The binder covered a mixed patch of loops, strand edges and helix on a probable bacterial molybdenum cofactor guanylyltransferase, where charged side chains lay beside small nonpolar ones. Every structure and outcome here came from a model's prediction, not from an experiment.

Target sequence: MTAPASAVVLAGGQGRRLGLDKALLELWPGTPLLTRVVQAVAGLCPEVIVVTDRPQRYAGLGLPVRWAVDSLPGRGPLAGLVAGLEAASHLYALVVACDLPFLSAPLLSHMLSLPRDYDALVPRWRGQWQTLHAIYSRACISPARELLVLGQGSVLALLSRVQVRPLLPREVRPYDPDGLSFFDLDTKRRLRQAQALAAAAGRTPSPP

Starting binder: LDAEYEQLRAELIHVGKILVRRIEEFIDYLKNNSPEGGDGAKKYLKKVIQHKYSVSNGHDKFMFMYKKLAKYILENQ

In silico complex, binder last:
């Protein structure tokens, strides 16, 4: 039996270039993006932690989550990762950004099932590390704090200080052949593409 | 003792085995490598630092699981 893991959803940071709070965006009417992402991981992990600088902003959503505060907002996602890992009750955490509307439950379940002899399990997709769709152990906290002291805000910098198990494209494709799990909403063009995909009856709706 | 105790115990054993393996890998590296030569010293130090992180990270996992198991035992007396 695989040991339980926490889920950490990163809901804050400098990614507000669209001039809106993406966590409240409704690609499907009635379902804020944060709600959708929490629902996708809640069936997989016994606890869900949402990391934000403003927990009260989302309190009205009624999410069955614990809140952790990113005290260094605007400094990149590394501080949010540390806050989430510190709040976690389990040795390993599934960490996802809240702007990933097309998560694959089969892919996430597969990642959670892999032997845990790594410090971080990170997908490599189309030449890019998917650092905000990954599993991190609490062992990542200390090296991440050292990087924060040095002024680093990127989770990518952490990967040189921990034992990384890459999740290769051939391991992703059986569960997500198009890599839609890694499609994030960082531009107006990507938002329009996401809206078109959602209108076409999205490839994996996340029921409650 | 119950199913939760057995799960925590199994996790502690697992991370303990990983820590031992990482220490053995570091010892083996030290036995079989040296900082001889110009750029060889920089490459050697880079590897030593990588092993240091590997062992340190393994130690942190072991201590977290030890504390979690100890807390569970104390709370379930």

The binder's first helix ran past the target's Ala3 and its Arg116–Asp119 loop, while the second crossed Leu91, Ala139 and Arg161. Each step altered the current lead, initially this starting design. Mutations always refer to the binder.

Step 1 combined p.Tyr53Glu and p.Lys61Glu. Tyr53 had hydrogen-bonded to the target's Glu146 and Arg161. Lys61 had packed against Leu91 and Ala139, hydrogen-bonded to Tyr92 and the Tyr118 backbone, and formed a salt bridge with Asp119. Predicted affinity decreased sharply. Glu53 found no stable partner, and Glu61, although bonded to Ser137, brought a negative charge close to Asp119, probably causing repulsion.

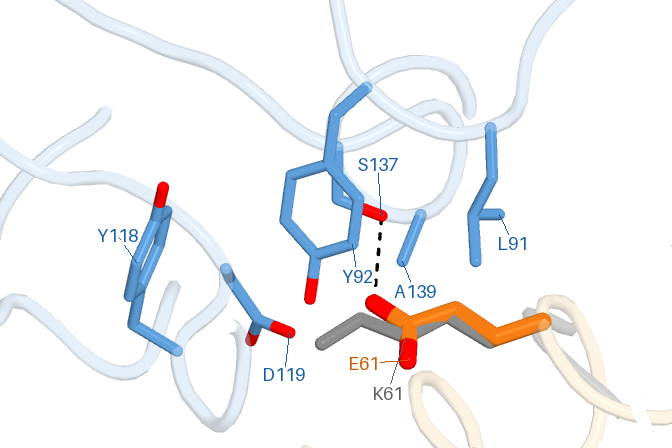
The p.Lys61Glu site, with the old side chain gray, the new one orange, and target residues including Tyr92, Asp119 and Ser137 blue. Each close-up shows one of several predicted models, with close polar atoms joined by dashes; the text follows the consensus of the predictions, so the two can differ.

Step 2 paired p.Lys61Glu with p.Glu11Gln, at a first-helix residue that rested on the target's Ala3. The calculation strongly disfavored the pair. Gln11 kept that contact, while Glu61 again sat near Asp119, making charge repulsion the likelier cause.

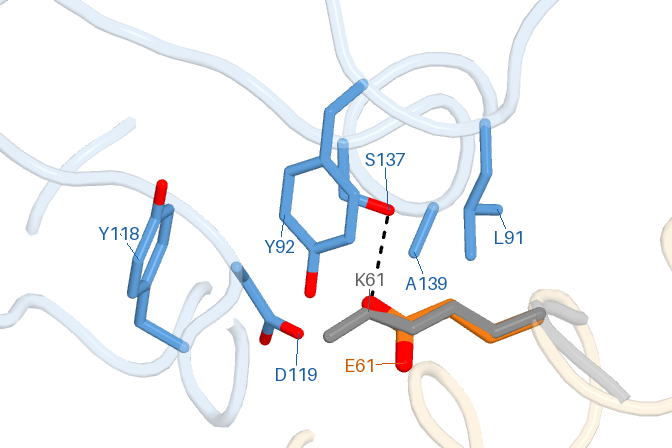
The p.Lys61Glu mutation beside target Leu91, Asp119 and Ser137.

Step 3 introduced p.Gln7Tyr and p.Val15Phe, where the old residues had leaned on the target's Ala3 and grazed Leu91, respectively. The modelled interaction became much weaker. Tyr7 moved to Pro4 and Phe15 reached Leu91 and Tyr92, but packing on Ala3 and Gln163 was lost. The larger rings may have displaced the binder.

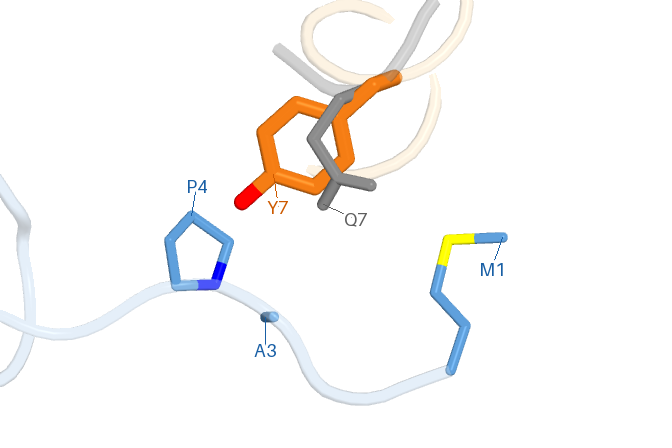
The p.Gln7Tyr mutation with target Met1, Ala3 and Pro4.

Step 4 tested p.Tyr53Met and p.Met65Phe, replacing the partner of the target's Glu146 and Arg161 and a residue lying against Leu91. A large predicted loss followed. The model could not place the binder reliably, so missing hydrogen bonds and crowding at Leu91 were only possible explanations.

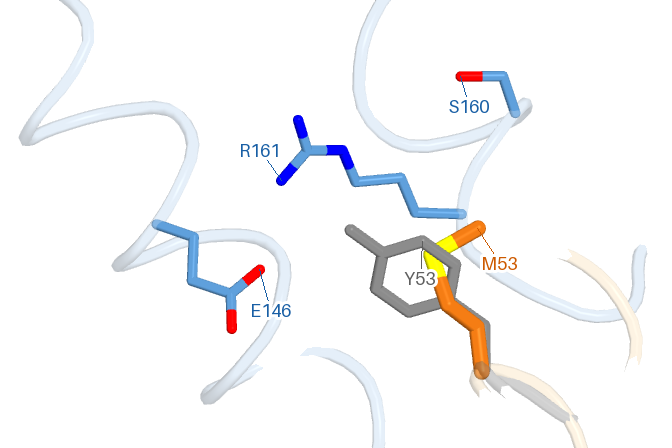
The p.Tyr53Met mutation, overlaid on the lead's pose, near target Glu146 and Arg161.

In step 5, p.Glu11Tyr changed the contact with the target's Ala3, and p.Phe64Met removed a ring set against His90, Leu91 and Arg138. By the model, this variant was far less likely to bind. Its position was uncertain, leaving no contacts to explain the result.

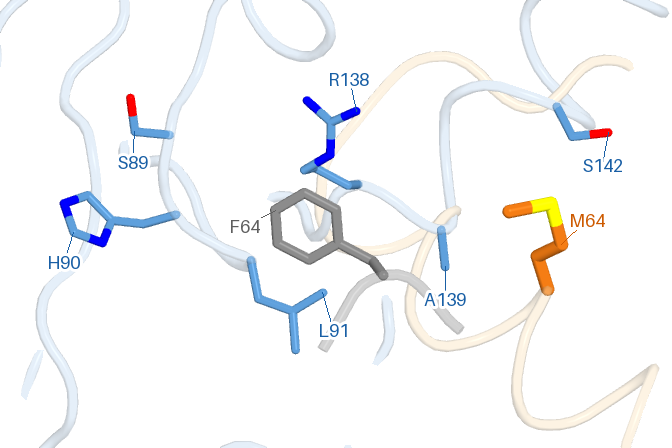
The p.Phe64Met mutation, overlaid on the lead's pose, near target His90, Leu91 and Arg138.

Step 6 joined p.Gln7Tyr, beside the target's Ala3, to p.Arg22His. Arg22 had formed a salt bridge with Asp119, bonded to the Asp117 backbone and packed against Gln163. Predicted affinity fell steeply. Tyr7 touched Ala3 and Pro4, but His22 only brushed Gln163, and the binder's His14 and Ser54 lost their hydrogen bonds. The shorter, mostly neutral histidine presumably could not replace arginine's links to the loop.

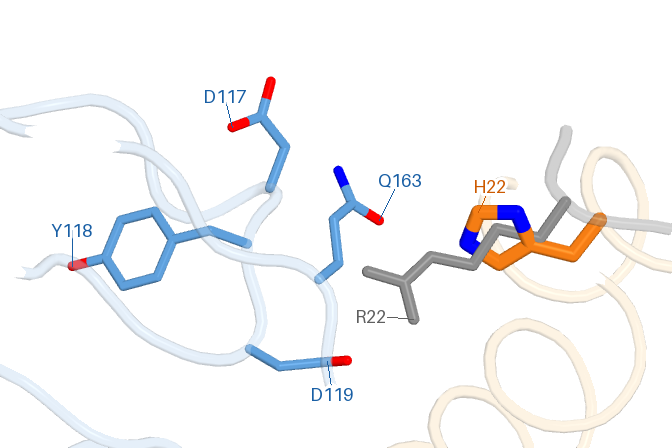
The p.Arg22His mutation with target Asp117, Asp119 and Gln163.

Step 7 made the same p.Arg22His change alongside p.Phe64Trp, enlarging the ring on the target's His90, Leu91 and Arg138. The modelled interaction was essentially unchanged, and the current lead stayed. His22 hydrogen-bonded to Gln163, and Trp64 extended its packing to Ser89. Either the broader ring offset the missing salt bridge, or Arg22 mattered less than step 6 had suggested.

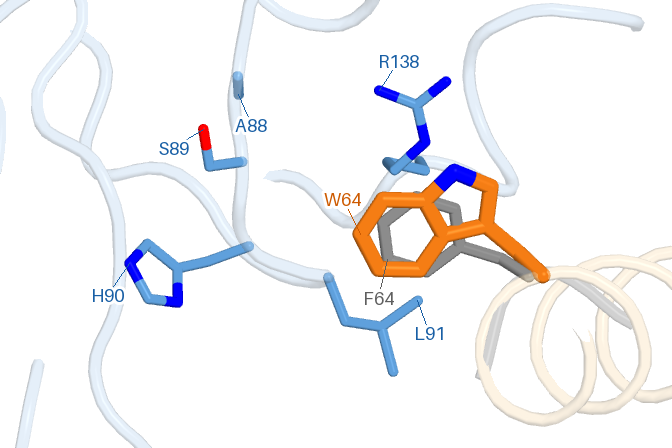
The p.Phe64Trp mutation against target Ser89, His90, Leu91 and Arg138.

Step 8 applied p.Tyr53His and p.Met65Ser to the residues meeting the target's Glu146 and Arg161, and Leu91, respectively. The result was a predicted loss. His53 made only glancing contact with Arg161, and Ser65 had no lasting partner. Both were probably too short to reach as their predecessors had.

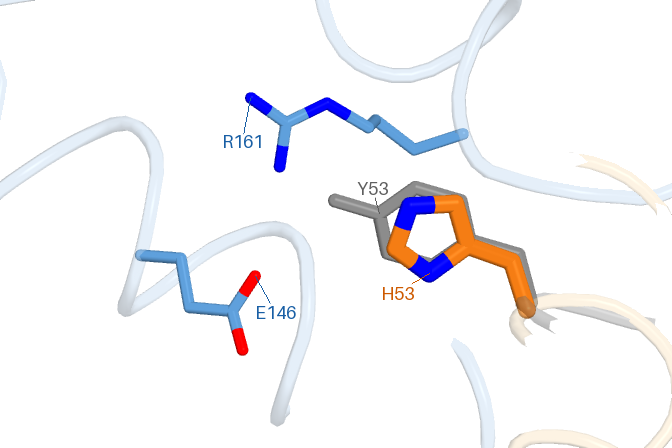
The p.Tyr53His mutation near target Glu146 and Arg161.

Step 9 brought in p.Tyr53Arg, facing the target's Glu146 and Arg161, and p.Lys61Arg, at the salt bridge to Asp119. The calculation heavily disfavored this design. Arg61 preserved lysine's polar contacts, whereas Arg53 lost tyrosine's hydrogen bonds and put a positive charge against Arg161. Position 53 was therefore the likelier culprit.

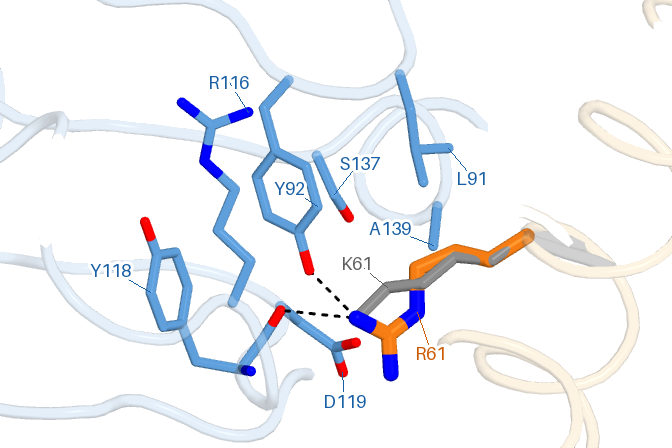
The p.Lys61Arg mutation among target Tyr92, Tyr118 and Asp119.

Step 10 combined p.Glu11Trp and p.Met65Val, whose original side chains lay on the target's Ala3 and Leu91. Predicted affinity decreased greatly, and no dependable binding pose emerged. Tryptophan's bulk or valine's short, branched shape might have contributed, but neither was tested alone.

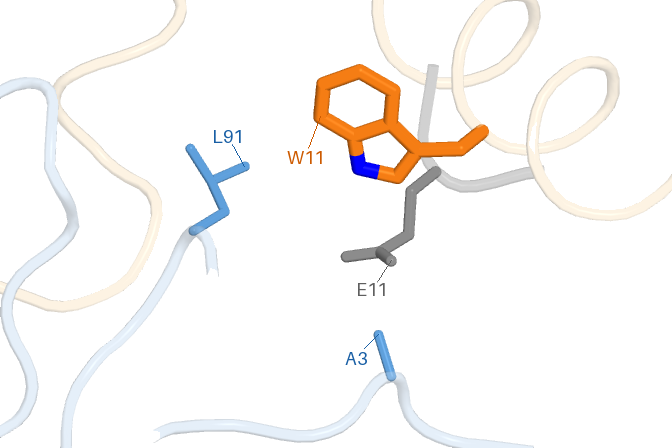
The p.Glu11Trp mutation, overlaid on the lead's pose, near target Ala3 and Leu91.

Step 11 made p.Ile18Val, at a first-helix residue packed on the target's Asp117, and p.Ala70Lys, at a second-helix position without steady target contact. Predicted affinity increased, and this became the current lead. Val18 still met Asp117 and Lys70 stayed off the interface, while the binder's His14 gained a hydrogen bond to Asp117 and Gln7 reached Pro4. The smaller valine may have let the helix settle, although the lysine could also have helped indirectly.

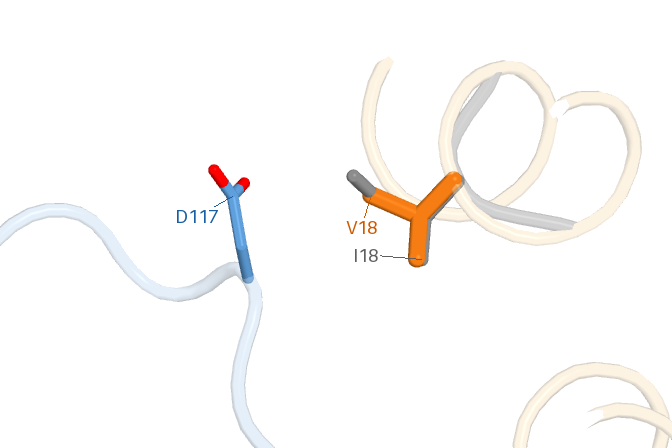
The p.Ile18Val mutation beside target Asp117.

Step 12 added p.Ala10Val and p.Glu11Arg to that lead. Ala10 had skimmed the target's Met1, and Glu11 had packed on Ala3. The model judged binding much less likely. With no convincing arrangement of the complex, the effects of size and reversed charge could not be separated.

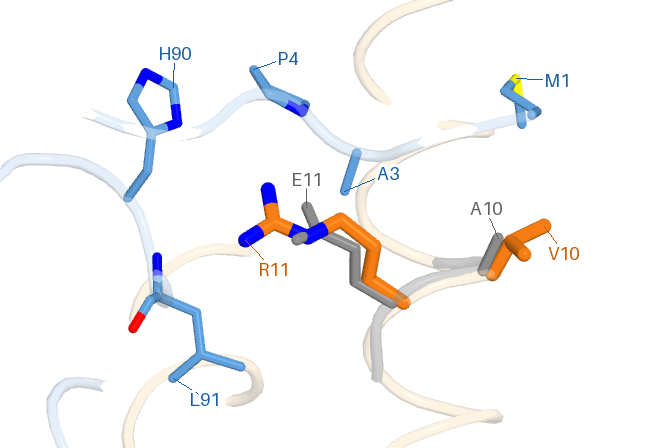
The p.Ala10Val and p.Glu11Arg mutations, overlaid on the lead's pose, near target Met1, Ala3 and Leu91.

Step 13 tried p.Val15Ile, at a marginal contact with the target's Leu91, and p.Val18Ser, over Asp117. The modelled interaction weakened greatly. Ile15 packed on Leu91, but Ser18 left Asp117, and the binder's Arg22 lost its bond to that residue's backbone. Position 18 seemed to need some nonpolar bulk to support the loop contacts.

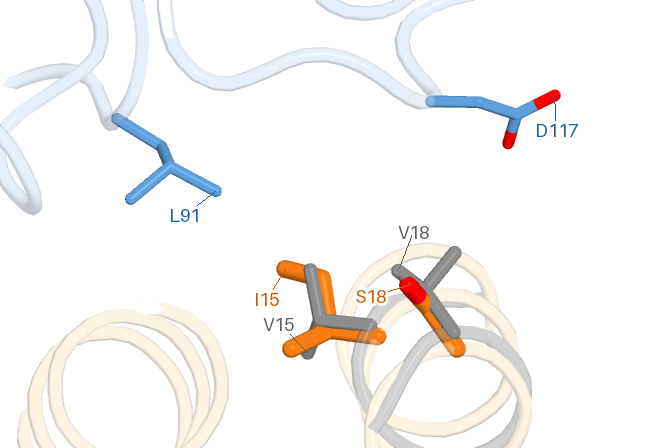
The p.Val15Ile and p.Val18Ser mutations with target Leu91 and Asp117.

Step 14 coupled p.Arg21Leu with p.Asn57Tyr. Arg21 had hardly reached the target's Asp117, whereas Asn57 had packed on Ala139 and hydrogen-bonded to Asp119 and the Arg161 backbone. The predicted loss was large, and the binder's placement unreliable. A bulky ring plausibly could not reproduce the compact amide's bridge.

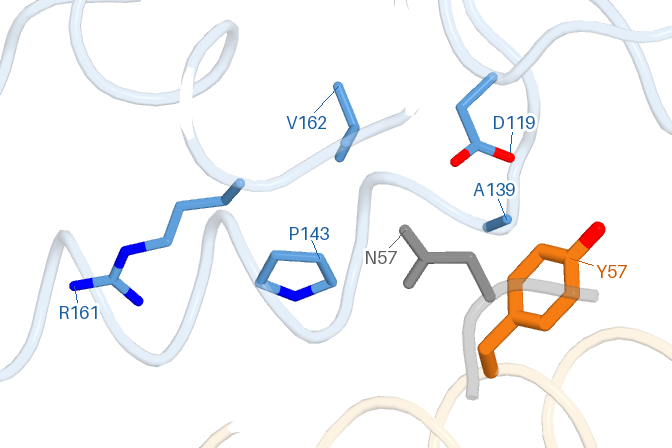
The p.Asn57Tyr mutation among target Asp119, Ala139 and Arg161.

Step 15 introduced p.His14Phe and p.Met65Arg. His14 had bonded to the target's Asp117 and the Arg116 backbone, and Met65 had covered Leu91. The calculation strongly disfavored the variant and gave no trustworthy pose. Phenylalanine lacks hydrogen-bonding groups and arginine would put charge beside a leucine, so either could have been responsible.

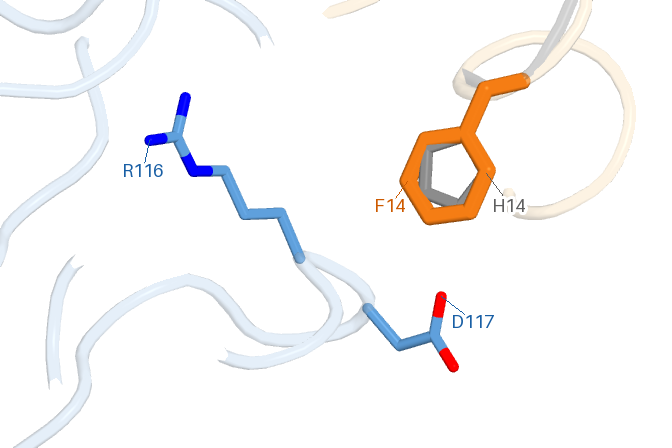
The p.His14Phe mutation, overlaid on the lead's pose, near target Arg116 and Asp117.

Step 16 combined p.Glu6Leu, away from the interface, with p.Lys61Met, replacing the partner of the target's Tyr92, Tyr118 and Asp119. The modelled interaction got stronger, and both mutations entered the current lead. Leu6 made no steady contact. Met61 gave up lysine's polar bonds but packed on Leu91, Ser137 and Ala139, and the binder's Asp60 also reached Ala139. Methionine perhaps filled this space without the cost of burying a charge, though Leu6 may have contributed. Glutamate's earlier showing thus seemed to reflect repulsion more than a missing salt bridge.

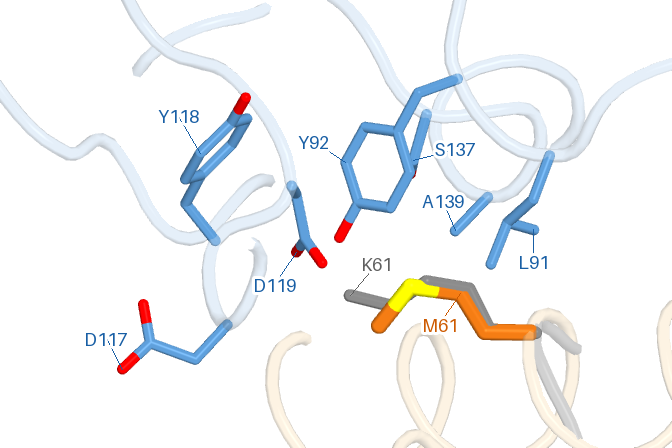
The p.Lys61Met mutation among target Leu91, Asp119, Ser137 and Ala139.

Step 17 paired p.Gln7Phe, at the contact with the target's Ala3 and Pro4, with p.Asn57Tyr, at the bridge between Asp119 and Arg161. Predicted affinity dropped sharply. Phe7 lost steady contact, and Tyr57 lay on Ala139 and Pro143 without asparagine's hydrogen bonds. The binder's Val18 and Arg22 also let go of Asp117, suggesting that the interface had shifted.

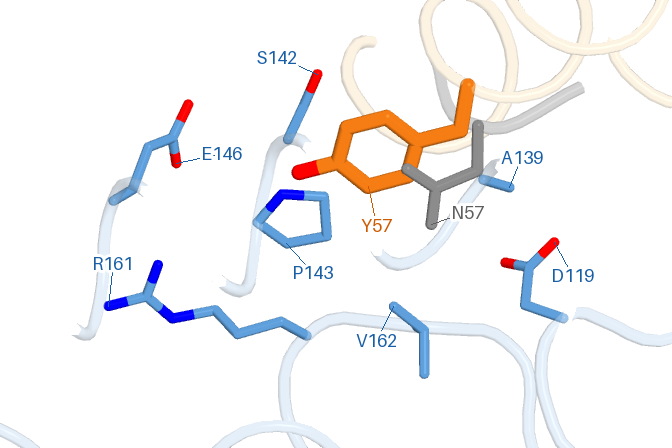
The p.Asn57Tyr mutation with target Asp119, Ala139, Pro143 and Arg161.

The best design was the lead from step 16, carrying p.Glu6Leu, p.Ile18Val, p.Lys61Met and p.Ala70Lys. Its interface was confidently modelled, and its predicted gain over the start was large.

Final binder: LDAEYLQLRAELIHVGKVLVRRIEEFIDYLKNNSPEGGDGAKKYLKKVIQHKYSVSNGHDMFMFMYKKLKKYILENQ

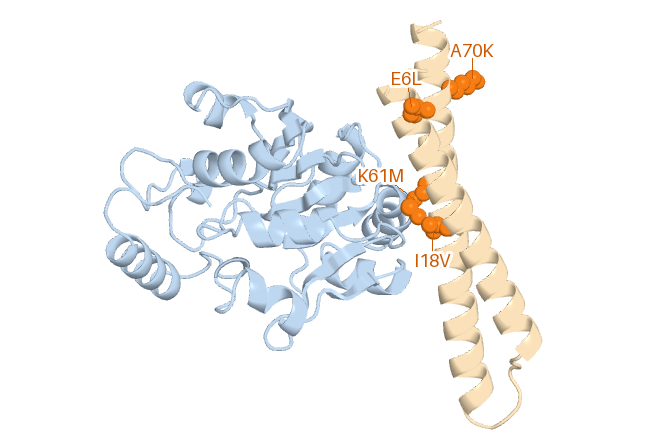
The final complex, with the target pale blue, the binder pale orange, and side chains that differ from the start as orange spheres.

Because mutations came in pairs, the preferences at single positions remained inferences. On the binder's second helix, the predictions favored Tyr53 against the target's Glu146 and Arg161, a compact Asn57 bridging Asp119 and Arg161, and an uncharged Met61 among Leu91, Ser137 and Ala139. They also favored an aromatic ring at 64 and methionine at 65 over Leu91. Ser54 and Lys68, never varied, bonded to the target's Gln163 and His90, respectively.

On the first helix, the predictions favored His14 at the target's Arg116 backbone and a modest nonpolar residue at 18 against Asp117. Arg22 linked to Asp119, although histidine was tolerated there alongside Trp64. They disfavored designs with negative charge at 61, positive charge at 53, aromatic bulk at 7, 11 or 57, or serine in place of the packing residues at 18 and 65.